Student: Our target is alpha-1,2-fucosyltransferase from Helicobacter pylori, perhaps a single domain of it: MAFKVVQICGGLGNQMFQYAFAKSLQKHLNTPVLLDTTSFDWSHRKMQLELFPIDLPYASEKEIAMAKMQHLPKLVRNVLKRMGFDRVSQEIVFEYEPKLLKPSRLTYFYGYFQDPRYFDAISSLIKQTFTLPPPPRKWK
The starting binder, an 80-residue minibinder, is: MSRRRRRRRRRRRRFEEEYENLREWIEEQIDRASGAARRKWERVLDIVDAIYARRDEEGEEETFQYFVSLRRMLEIVEGE

Modelled complex:
């Protein structure tokens, strides 16, 4: 099963960056990418990306579990991680990691991805998806 | 006033300024927009105000980061 899953969490701006990364991942790798929105099941924050015309599907519980290697017993999963077969990305907080957009064995991605370089190659598509009128002035 | 109070007061002021600036900018978009674009901006404003209203439950730092991340994305989308 050749698909990838990206976690969506946090506030709207965070969700927008995570979607932009997910869409860029889909376009760079030409592979299905699904959104994990389950973080909102136990949070008072809400999934709000549907304000915009996003076009990636939501992952099922089964697809999320497979992407996280959670269909395997915990002991087996831990052994695979130690052997270098982990399929879950490191949490991306500050750094731009261009290798994430390259072919790899990773299938579950989480982090903030708050760097426009993740979606430079598709910047016009992202801007069109999130189109808002131009601001009247610069932010203070 | 102690150094601890001054730092908390400055963080509070920075937080309130971020919210106020974001809200004002969105209101200007609402005033200039019509139809679907206006409804989209009104919904963004509703979301921002709802998050602000829960700041005591969520914490000011988390709420501040929400506003900062939204502002950063909007700046990118609008070309600046």
């Amino acid at each position: 099963m050749a698909f990838k899953v990206v976690q969506i969490c946090g506030g709207l701006g965070n969700q927008m960056f995570q979607y932009a990364f997910a869409k860029s991942l889909q376009k760079h790798l030409n592979t299905p990418v699904l959104l994990d929105t389950t973080s909102f099941d136990w949070s008072h924050r809400k999934m709000q990306l549907e304000l915009f015309p996003i076009d990636l599907p939501y992952a099922s519980e089964k697809e999320i579990a497979m992407a996280k290697m959670q269909h395997l017993p915990k002991l087996v999963r831990n052994v695979l991680k130690r052997m270098g077969f982990d399929r879950v990305s490191q949490e991306i907080v500050f750094e731009y990691e261009p290798k994430l957009l390259k072919p790899s064995r990773l299938t579950y991605f989480y982090g903030y991805f708050q760097d426009p370089r993740y979606f430079d190659a598709i910047s016009s598509l992202i801007k069109q998806t999130f189109t808002l009128p131009p601001p009247p002035r610069k932010w203070k | 006033m102690s150094r601890r109070r001054r730092r908390r007061r400055r963080r509070r002021r920075r937080f309130e300024e971020e919210y106020e600036n974001l809200r004002e900018w969105i209101e200007e978009q609402i005033d200039r927009a019509s139809g679907a674009a206006r409804r989209k901006w009104e919904r963004v404003l509703d979301i921002v105000d709802a998050i602000y209203a829960r700041r005591d439950e969520e914490g000011e730092e988390e709420t501040f980061q929400y506003f900062v991340s939204l502002r950063r994305m909007l700046e990118i989308v609008e070309g600046e």
Where on the target does it sit?

Tutor: Mostly against target helices, with some loops at the edge. Helices 3 and 4 of the binder make the main contacts. In helix 4, Met73, Ile76 and Val77 meet a greasy patch built from the target's Met16, Phe17, Pro116, Phe119 and Phe130. Nearby, Tyr66, Ser69 and Leu70 run along target residues Gly11 to Asn14. Helix 3 covers the target's Leu51 and Leu132, and its Glu58 pairs with the target's His44 and Arg45. Keep in mind that the structures and the binding outcomes are all calculated; none has been measured in a laboratory.

Student: If we introduced N21Q, R32K, R43F and I76E together, should we expect the binder to improve?

Tutor: No, expect a steep predicted decline, so the starting design remains the incumbent. Ile76 packs against the target's Phe17, Pro116 and Phe119, and Arg43 against its Leu51. Asn21 has no steady contact and Arg32 only grazes Pro135. With all four replacements, the model can't place the binder reliably. Glu76 would put a charge among greasy residues, a likely problem, but the bundle doesn't show which replacement is to blame.

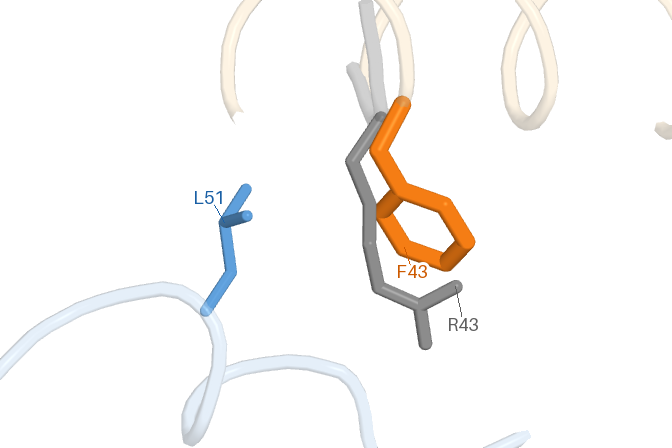
R43F in helix 3, with the variant laid onto the earlier design's pose, near the target's Leu51; old side chain gray, new one orange, target residues blue. Throughout, dashed lines are the polar contacts of just the one model drawn; only those that persist from model to model count as bonds in the text.

Student: Tell me plainly whether W41Y, I47L, E58I and S69T, made together, help or harm the binder's binding.

Tutor: They harm it badly, by prediction, and none is kept. Trp41 packs on the target's Leu132, Ile47 on Gln48, and Ser69 on Gly13 with a hydrogen bond to the backbone of Asn14. Glu58 has a hydrogen bond to His44 and a salt bridge with Arg45. The variant has no dependable pose. Losing Glu58's charge opposite Arg45 may contribute, but four changes at once leave the cause open.

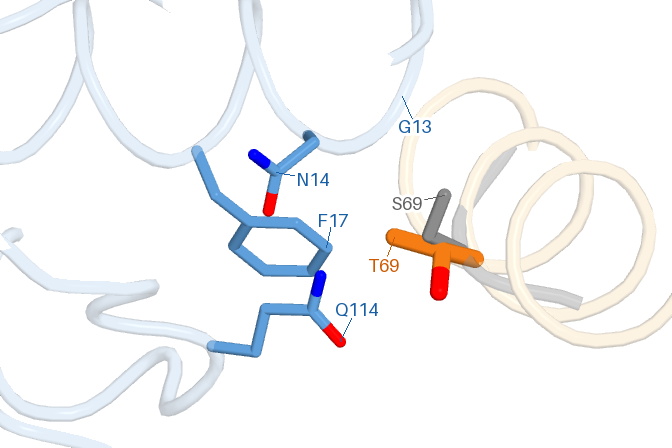
S69T in helix 4, with the variant laid onto the earlier design's pose, near the target's Gly13, Asn14, Phe17 and Gln114.

Student: Does the R3F variant hold on to the target more tightly?

Tutor: Seemingly yes, and the predicted gain is large, so R3F joins the incumbent. Yet residue 3, in helix 1, has no steady contact with the target either as Arg or as Phe. The contacts don't explain the gain.

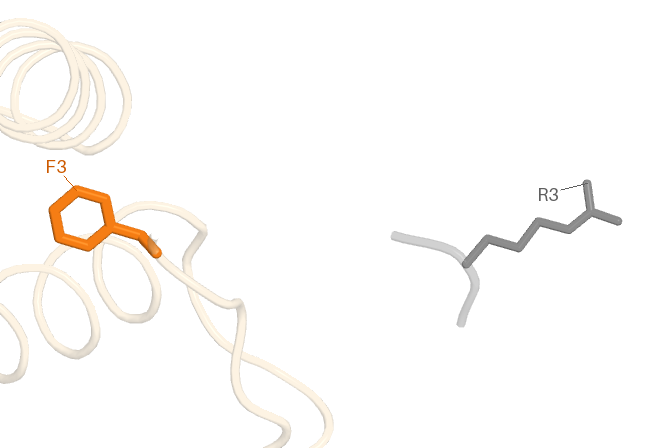
R3F in helix 1, with the old binder laid onto the new pose; no target residue is close enough to be drawn.

Student: Next, Y66F with L70F. What's the binding outcome?

Tutor: A large predicted reduction; the incumbent stays. Tyr66 packs on the target's Gly10, Gly11 and Arg45, while Leu70 packs on Leu12 and Gly13. With both replaced, no trustworthy pose remains. Phe70 is bulkier than Leu and may crowd that surface, but Y66F also removes a polar hydroxyl, and the pair can't be separated here.

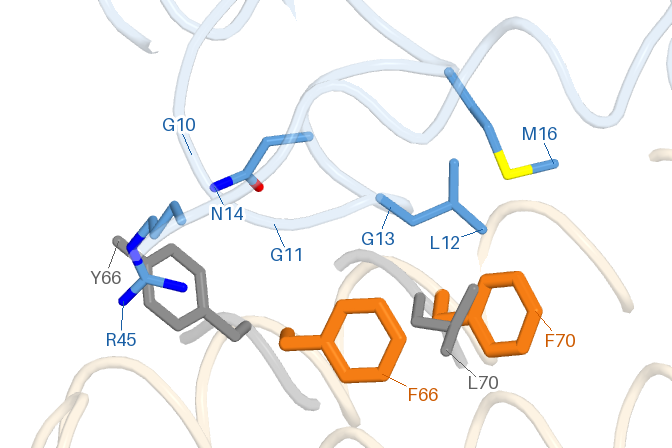
Y66F and L70F in helix 4, near the target's Gly11, Leu12, Gly13 and Arg45.

Student: If we introduced R43F and L70W, should we expect the binder to improve?

Tutor: No, expect a sharp decline in predicted binding, with nothing carried forward. Arg43 packs on the target's Leu51, and Leu70 on Leu12 and Gly13. The variant can't be docked with any confidence. Trp is far larger than Leu, so crowding at position 70 is a fair suspicion, though R43F could share the blame.

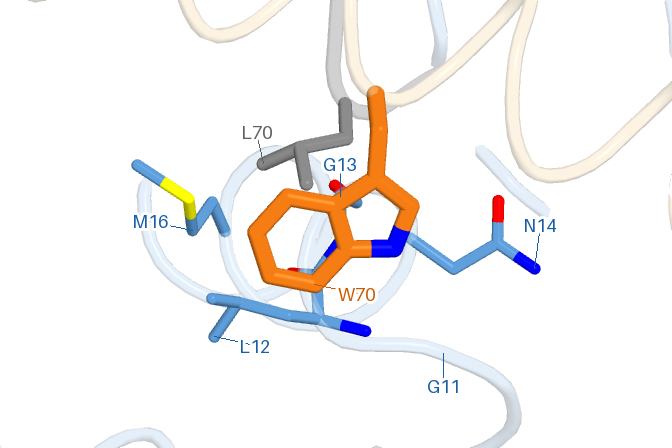
L70W in helix 4, with the variant laid onto the earlier design's pose, near the target's Leu12, Gly13 and Met16.

Student: S69T was in a bundle earlier. Tell me plainly whether it helps or harms on its own.

Tutor: It helps, by prediction, and becomes part of the incumbent. Ser69 packs on the target's Gly13 and has hydrogen bonds to Asn14, one of them to its backbone. Thr69 gives those up and packs on Gly13, Asn14 and Phe17 instead. Its extra methyl probably suits this partly greasy spot. Elsewhere, Tyr66 gains a hydrogen bond to the backbone of Leu12, while Arg72 loses its packing on Phe17.

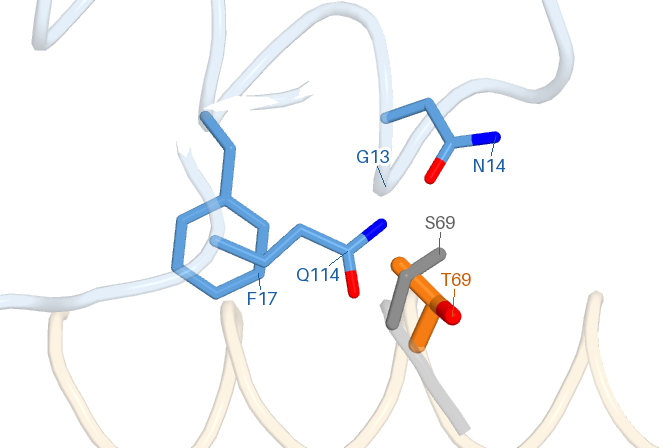
S69T in helix 4, near the target's Gly13, Asn14, Phe17 and Gln114.

Student: Does the variant with A37R, I47D, Y66F and E78A hold on to the target more tightly?

Tutor: Seemingly not; its predicted grip loosens, and the incumbent stands. Arg37 gains a hydrogen bond to the backbone of the target's Leu51, and Ala78 packs on Pro134. But Asp47 only brushes His44 and Gln48, where Ile47 packed on Gln48, and Phe66 loses the hydrogen bond to Leu12's backbone. The whole pose also shifts: Glu58 loses its salt bridge with Arg45 and Met73 its contact with Phe130, while helix 2 finds new contacts at Lys138 and Trp139. Swapping greasy Ile47 for a charged residue may hurt, but the bundle hides each share.

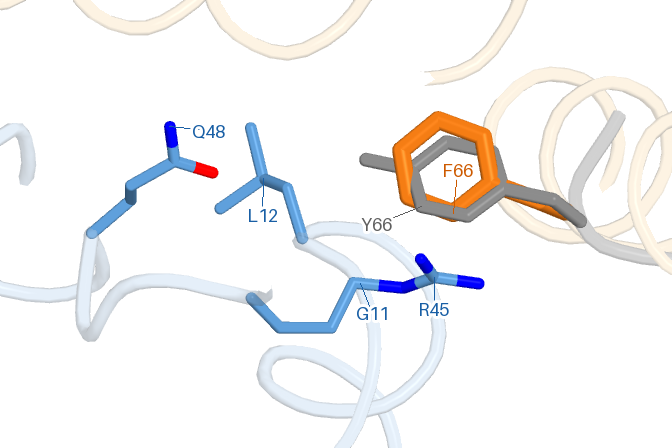
Y66F in helix 4, near the target's Gly11, Leu12, Arg45 and Gln48.

Student: What's the binding outcome of M73T?

Tutor: A large predicted reduction, so Met73 stays. It packs on the target's Met16, Phe17, Phe119 and Phe130, in the middle of the greasy patch. With Thr there, the model finds no pose it can trust. This replacement stands alone, so the loss is its own; the likely reason is that Thr is smaller and more polar than Met.

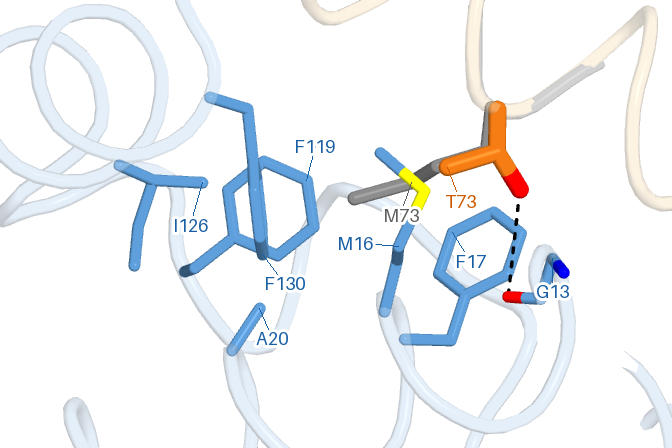
M73T in helix 4, near the target's Met16, Phe17, Phe119 and Phe130.

Student: If we introduced V44I and G79P, should we expect the binder to improve?

Tutor: Yes, improvement is expected, and both enter the incumbent. Val44, in helix 3, packs on the target's Leu51; the longer Ile44 reaches Phe52 as well. Residue 79, in the tail loop, has no steady contact before or after. Added greasy contact at 44 is the plausible source, though G79P isn't ruled out.

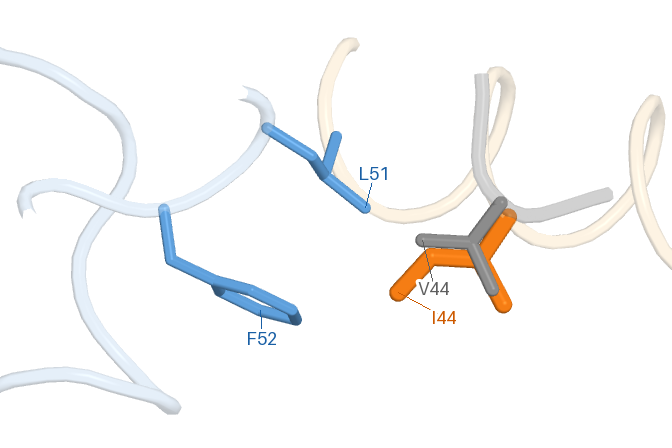
V44I in helix 3, near the target's Leu51 and Phe52.

Student: Tell me plainly whether R54E helps or harms the binder's binding.

Tutor: It harms it, by prediction, and Arg54 stays. Arg54, in helix 3, just grazes the target's His44; Glu54 grazes His44 and Arg45. An acid near Arg45 sounds favorable, so these slight contacts don't account for the loss.

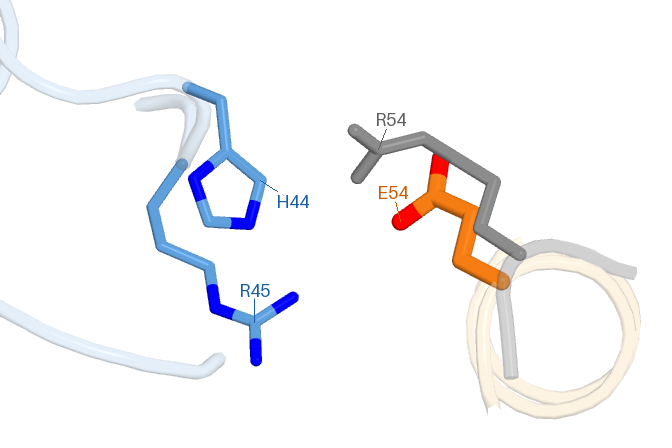
R54E in helix 3, near the target's His44 and Arg45.

Student: Does the variant with A37R, K40L, I47L and E58I hold on to the target more tightly?

Tutor: Seemingly yes, by prediction, and all four are carried forward. Arg37 packs on the target's Thr131 and hydrogen-bonds to its backbone, where Ala37 merely grazed Pro133. Lys40 packed on Leu51 and Phe52; Leu40 adds Leu132 and Pro133. Leu47 keeps Gln48 and adds Leu51. Ile58 gives up Glu58's bonds to His44 and Arg45, but Glu62 now makes a salt bridge with Arg45. Tyr66 trades its hydrogen bond to Leu12's backbone for one to Gln48. More greasy surface against greasy residues is a reasonable explanation, without ranking the four.

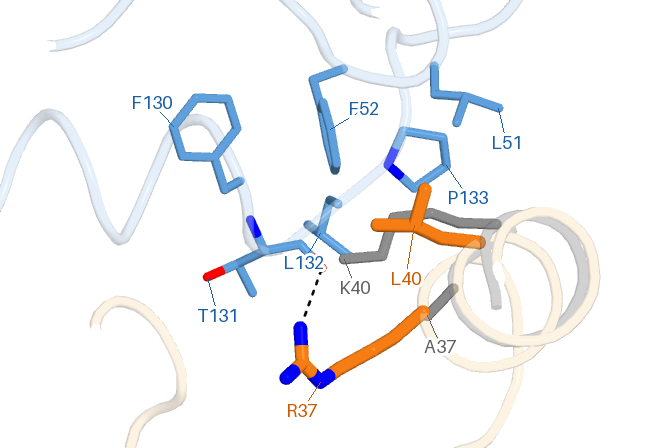
K40L and A37R in helix 3, near the target's Leu51, Phe52, Thr131, Leu132 and Pro133.

Student: Glu62 now matters, then. What's the binding outcome of E62D?

Tutor: No meaningful shift is predicted, and the incumbent keeps Glu62. Glu62 packs on the target's Arg45 and forms a salt bridge with it; Asp62 only skims Arg45. Asp has the same charge on a shorter side chain, which may be why the contact thins. That salt bridge seems to add little to the predicted binding.

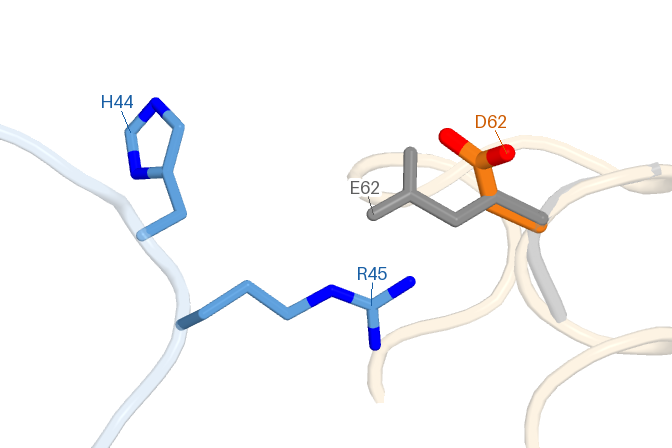
E62D in helix 4, near the target's His44 and Arg45.

Student: If we introduced R37Q and L40I, should we expect the binder to improve?

Tutor: No, expect a decline in predicted binding; Arg37 and Leu40 remain. Gln37 still packs on the target's Thr131 but loses the hydrogen bond to its backbone. Ile40 keeps only Phe52, where Leu40 also covers Leu51, Leu132 and Pro133. The lost contacts fit the result, though the two replacements aren't separated.

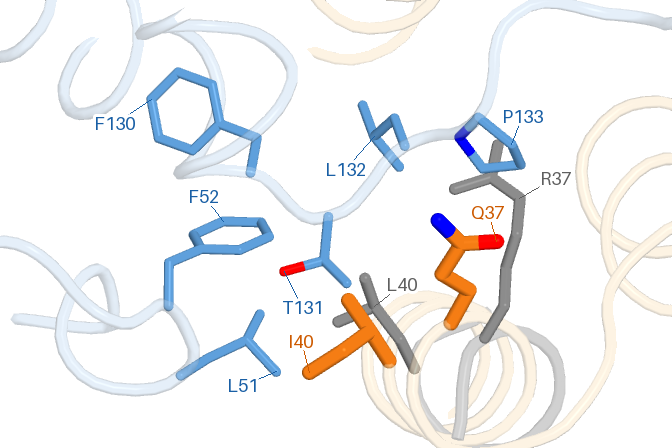
L40I and R37Q in helix 3, near the target's Leu51, Phe52, Thr131, Leu132 and Pro133.

Student: Tell me plainly whether L47Y, E62Y, T69I and M73D, made together, help or harm.

Tutor: They harm binding severely, by prediction, and are all dropped. Leu47 packs on the target's Gln48 and Leu51, Glu62 pairs with Arg45, Thr69 packs on Gly13, Asn14 and Phe17, and Met73 fills the greasy patch. The variant has no believable pose. M73D is a strong suspect, since it puts a charge where even Thr alone fails, but the others may add to the damage.

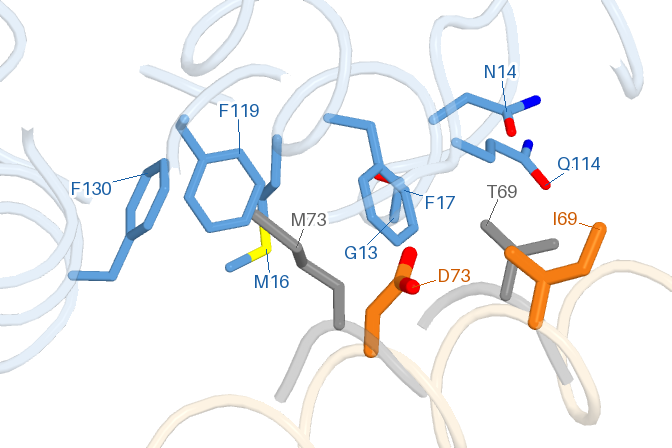
M73D and T69I in helix 4, with the variant laid onto the earlier design's pose, near the target's Asn14, Met16, Phe17, Phe119 and Phe130.

Student: Does the variant with L47A, Y66F, R72Q and L74F hold on to the target more tightly?

Tutor: Seemingly not; its predicted grip loosens greatly, and the incumbent stays. Leu47 packs on the target's Gln48 and Leu51, Tyr66 on Gly11 with a hydrogen bond to Gln48, and Leu74 on Met16. Arg72 packs on Phe17 and hydrogen-bonds to the backbone of Gln114. The model can't settle the variant on the target. Ala47 offers less greasy surface, one possible cause among four.

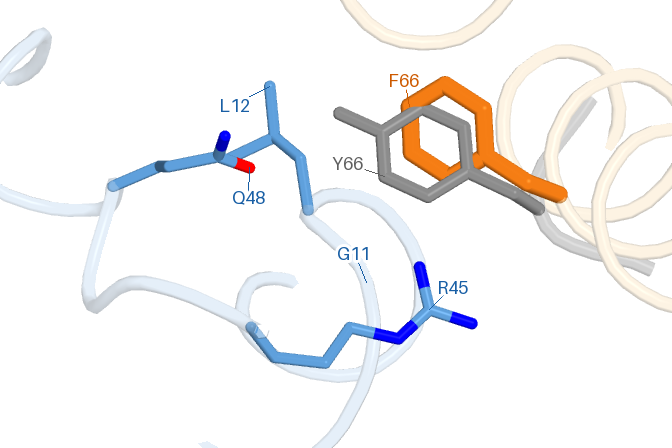
Y66F in helix 4, with the variant laid onto the earlier design's pose, near the target's Gly11, Leu12, Arg45 and Gln48.

Student: What's the binding outcome of V77A?

Tutor: A large predicted reduction, so Val77 stays. Val77 packs on the target's Lys127 and Phe130; Ala77 scarcely reaches Lys127, the pose shifts, and Glu62 no longer packs on Arg45. The replacement stands alone, and the smaller side chain probably leaves the greasy patch poorly covered.

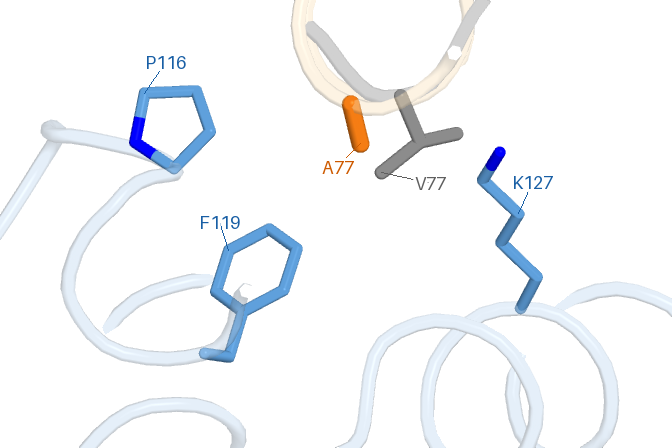
V77A in helix 4, with the old binder laid onto the new pose, near the target's Pro116, Phe119 and Lys127.

Student: So which design is best overall?

Tutor: The incumbent that carries R3F, A37R, K40L, V44I, I47L, E58I, S69T and G79P. It is predicted to bind far better than the start, with a confidently modelled interface: MSFRRRRRRRRRRRFEEEYENLREWIEEQIDRASGARRRLWERILDLVDAIYARRDEIGEEETFQYFVTLRRMLEIVEPE

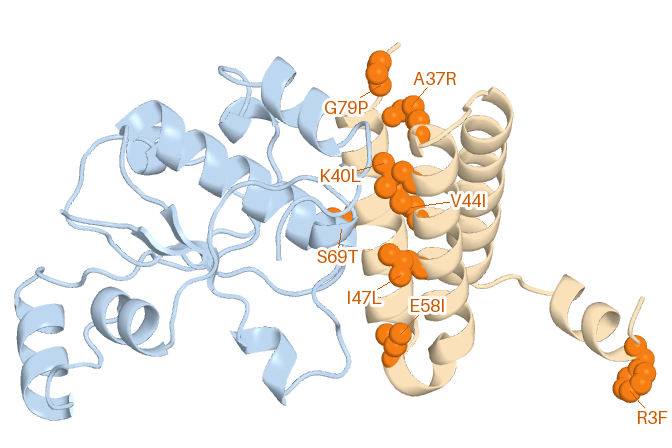
The whole final complex, target pale blue and binder pale orange, with the side chains that differ from the start as orange spheres.

Student: What does this target want from a binder, then?

Tutor: Above all, the predictions favor a greasy face on helix 4. Met73 and Val77 carry the clearest lessons, since M73T and V77A each fail badly alone. Ile76 packs on the same patch and is best kept greasy, though I76E was only tried in a bundle. At 69, Thr beats Ser beside Gly13, Asn14 and Phe17. Leu70 looks well sized, as Phe and Trp appear only in failing sets. Keeping Tyr66 and Arg72 for their hydrogen bonds is prudent but not proven, because neither was tested alone.

On helix 3, the predictions favor Leu40, Ile44 and Leu47 against Leu51 and Phe52, with Arg37 reaching Thr131's backbone; these gains came in groups. Near Arg45, an acid at 62 is reasonable, and Glu or Asp serves about equally, while Glu at 54 is disfavored. Avoid charged or undersized side chains facing the greasy patch. And remember R3F: a replacement far from the target can matter for reasons the contacts don't show.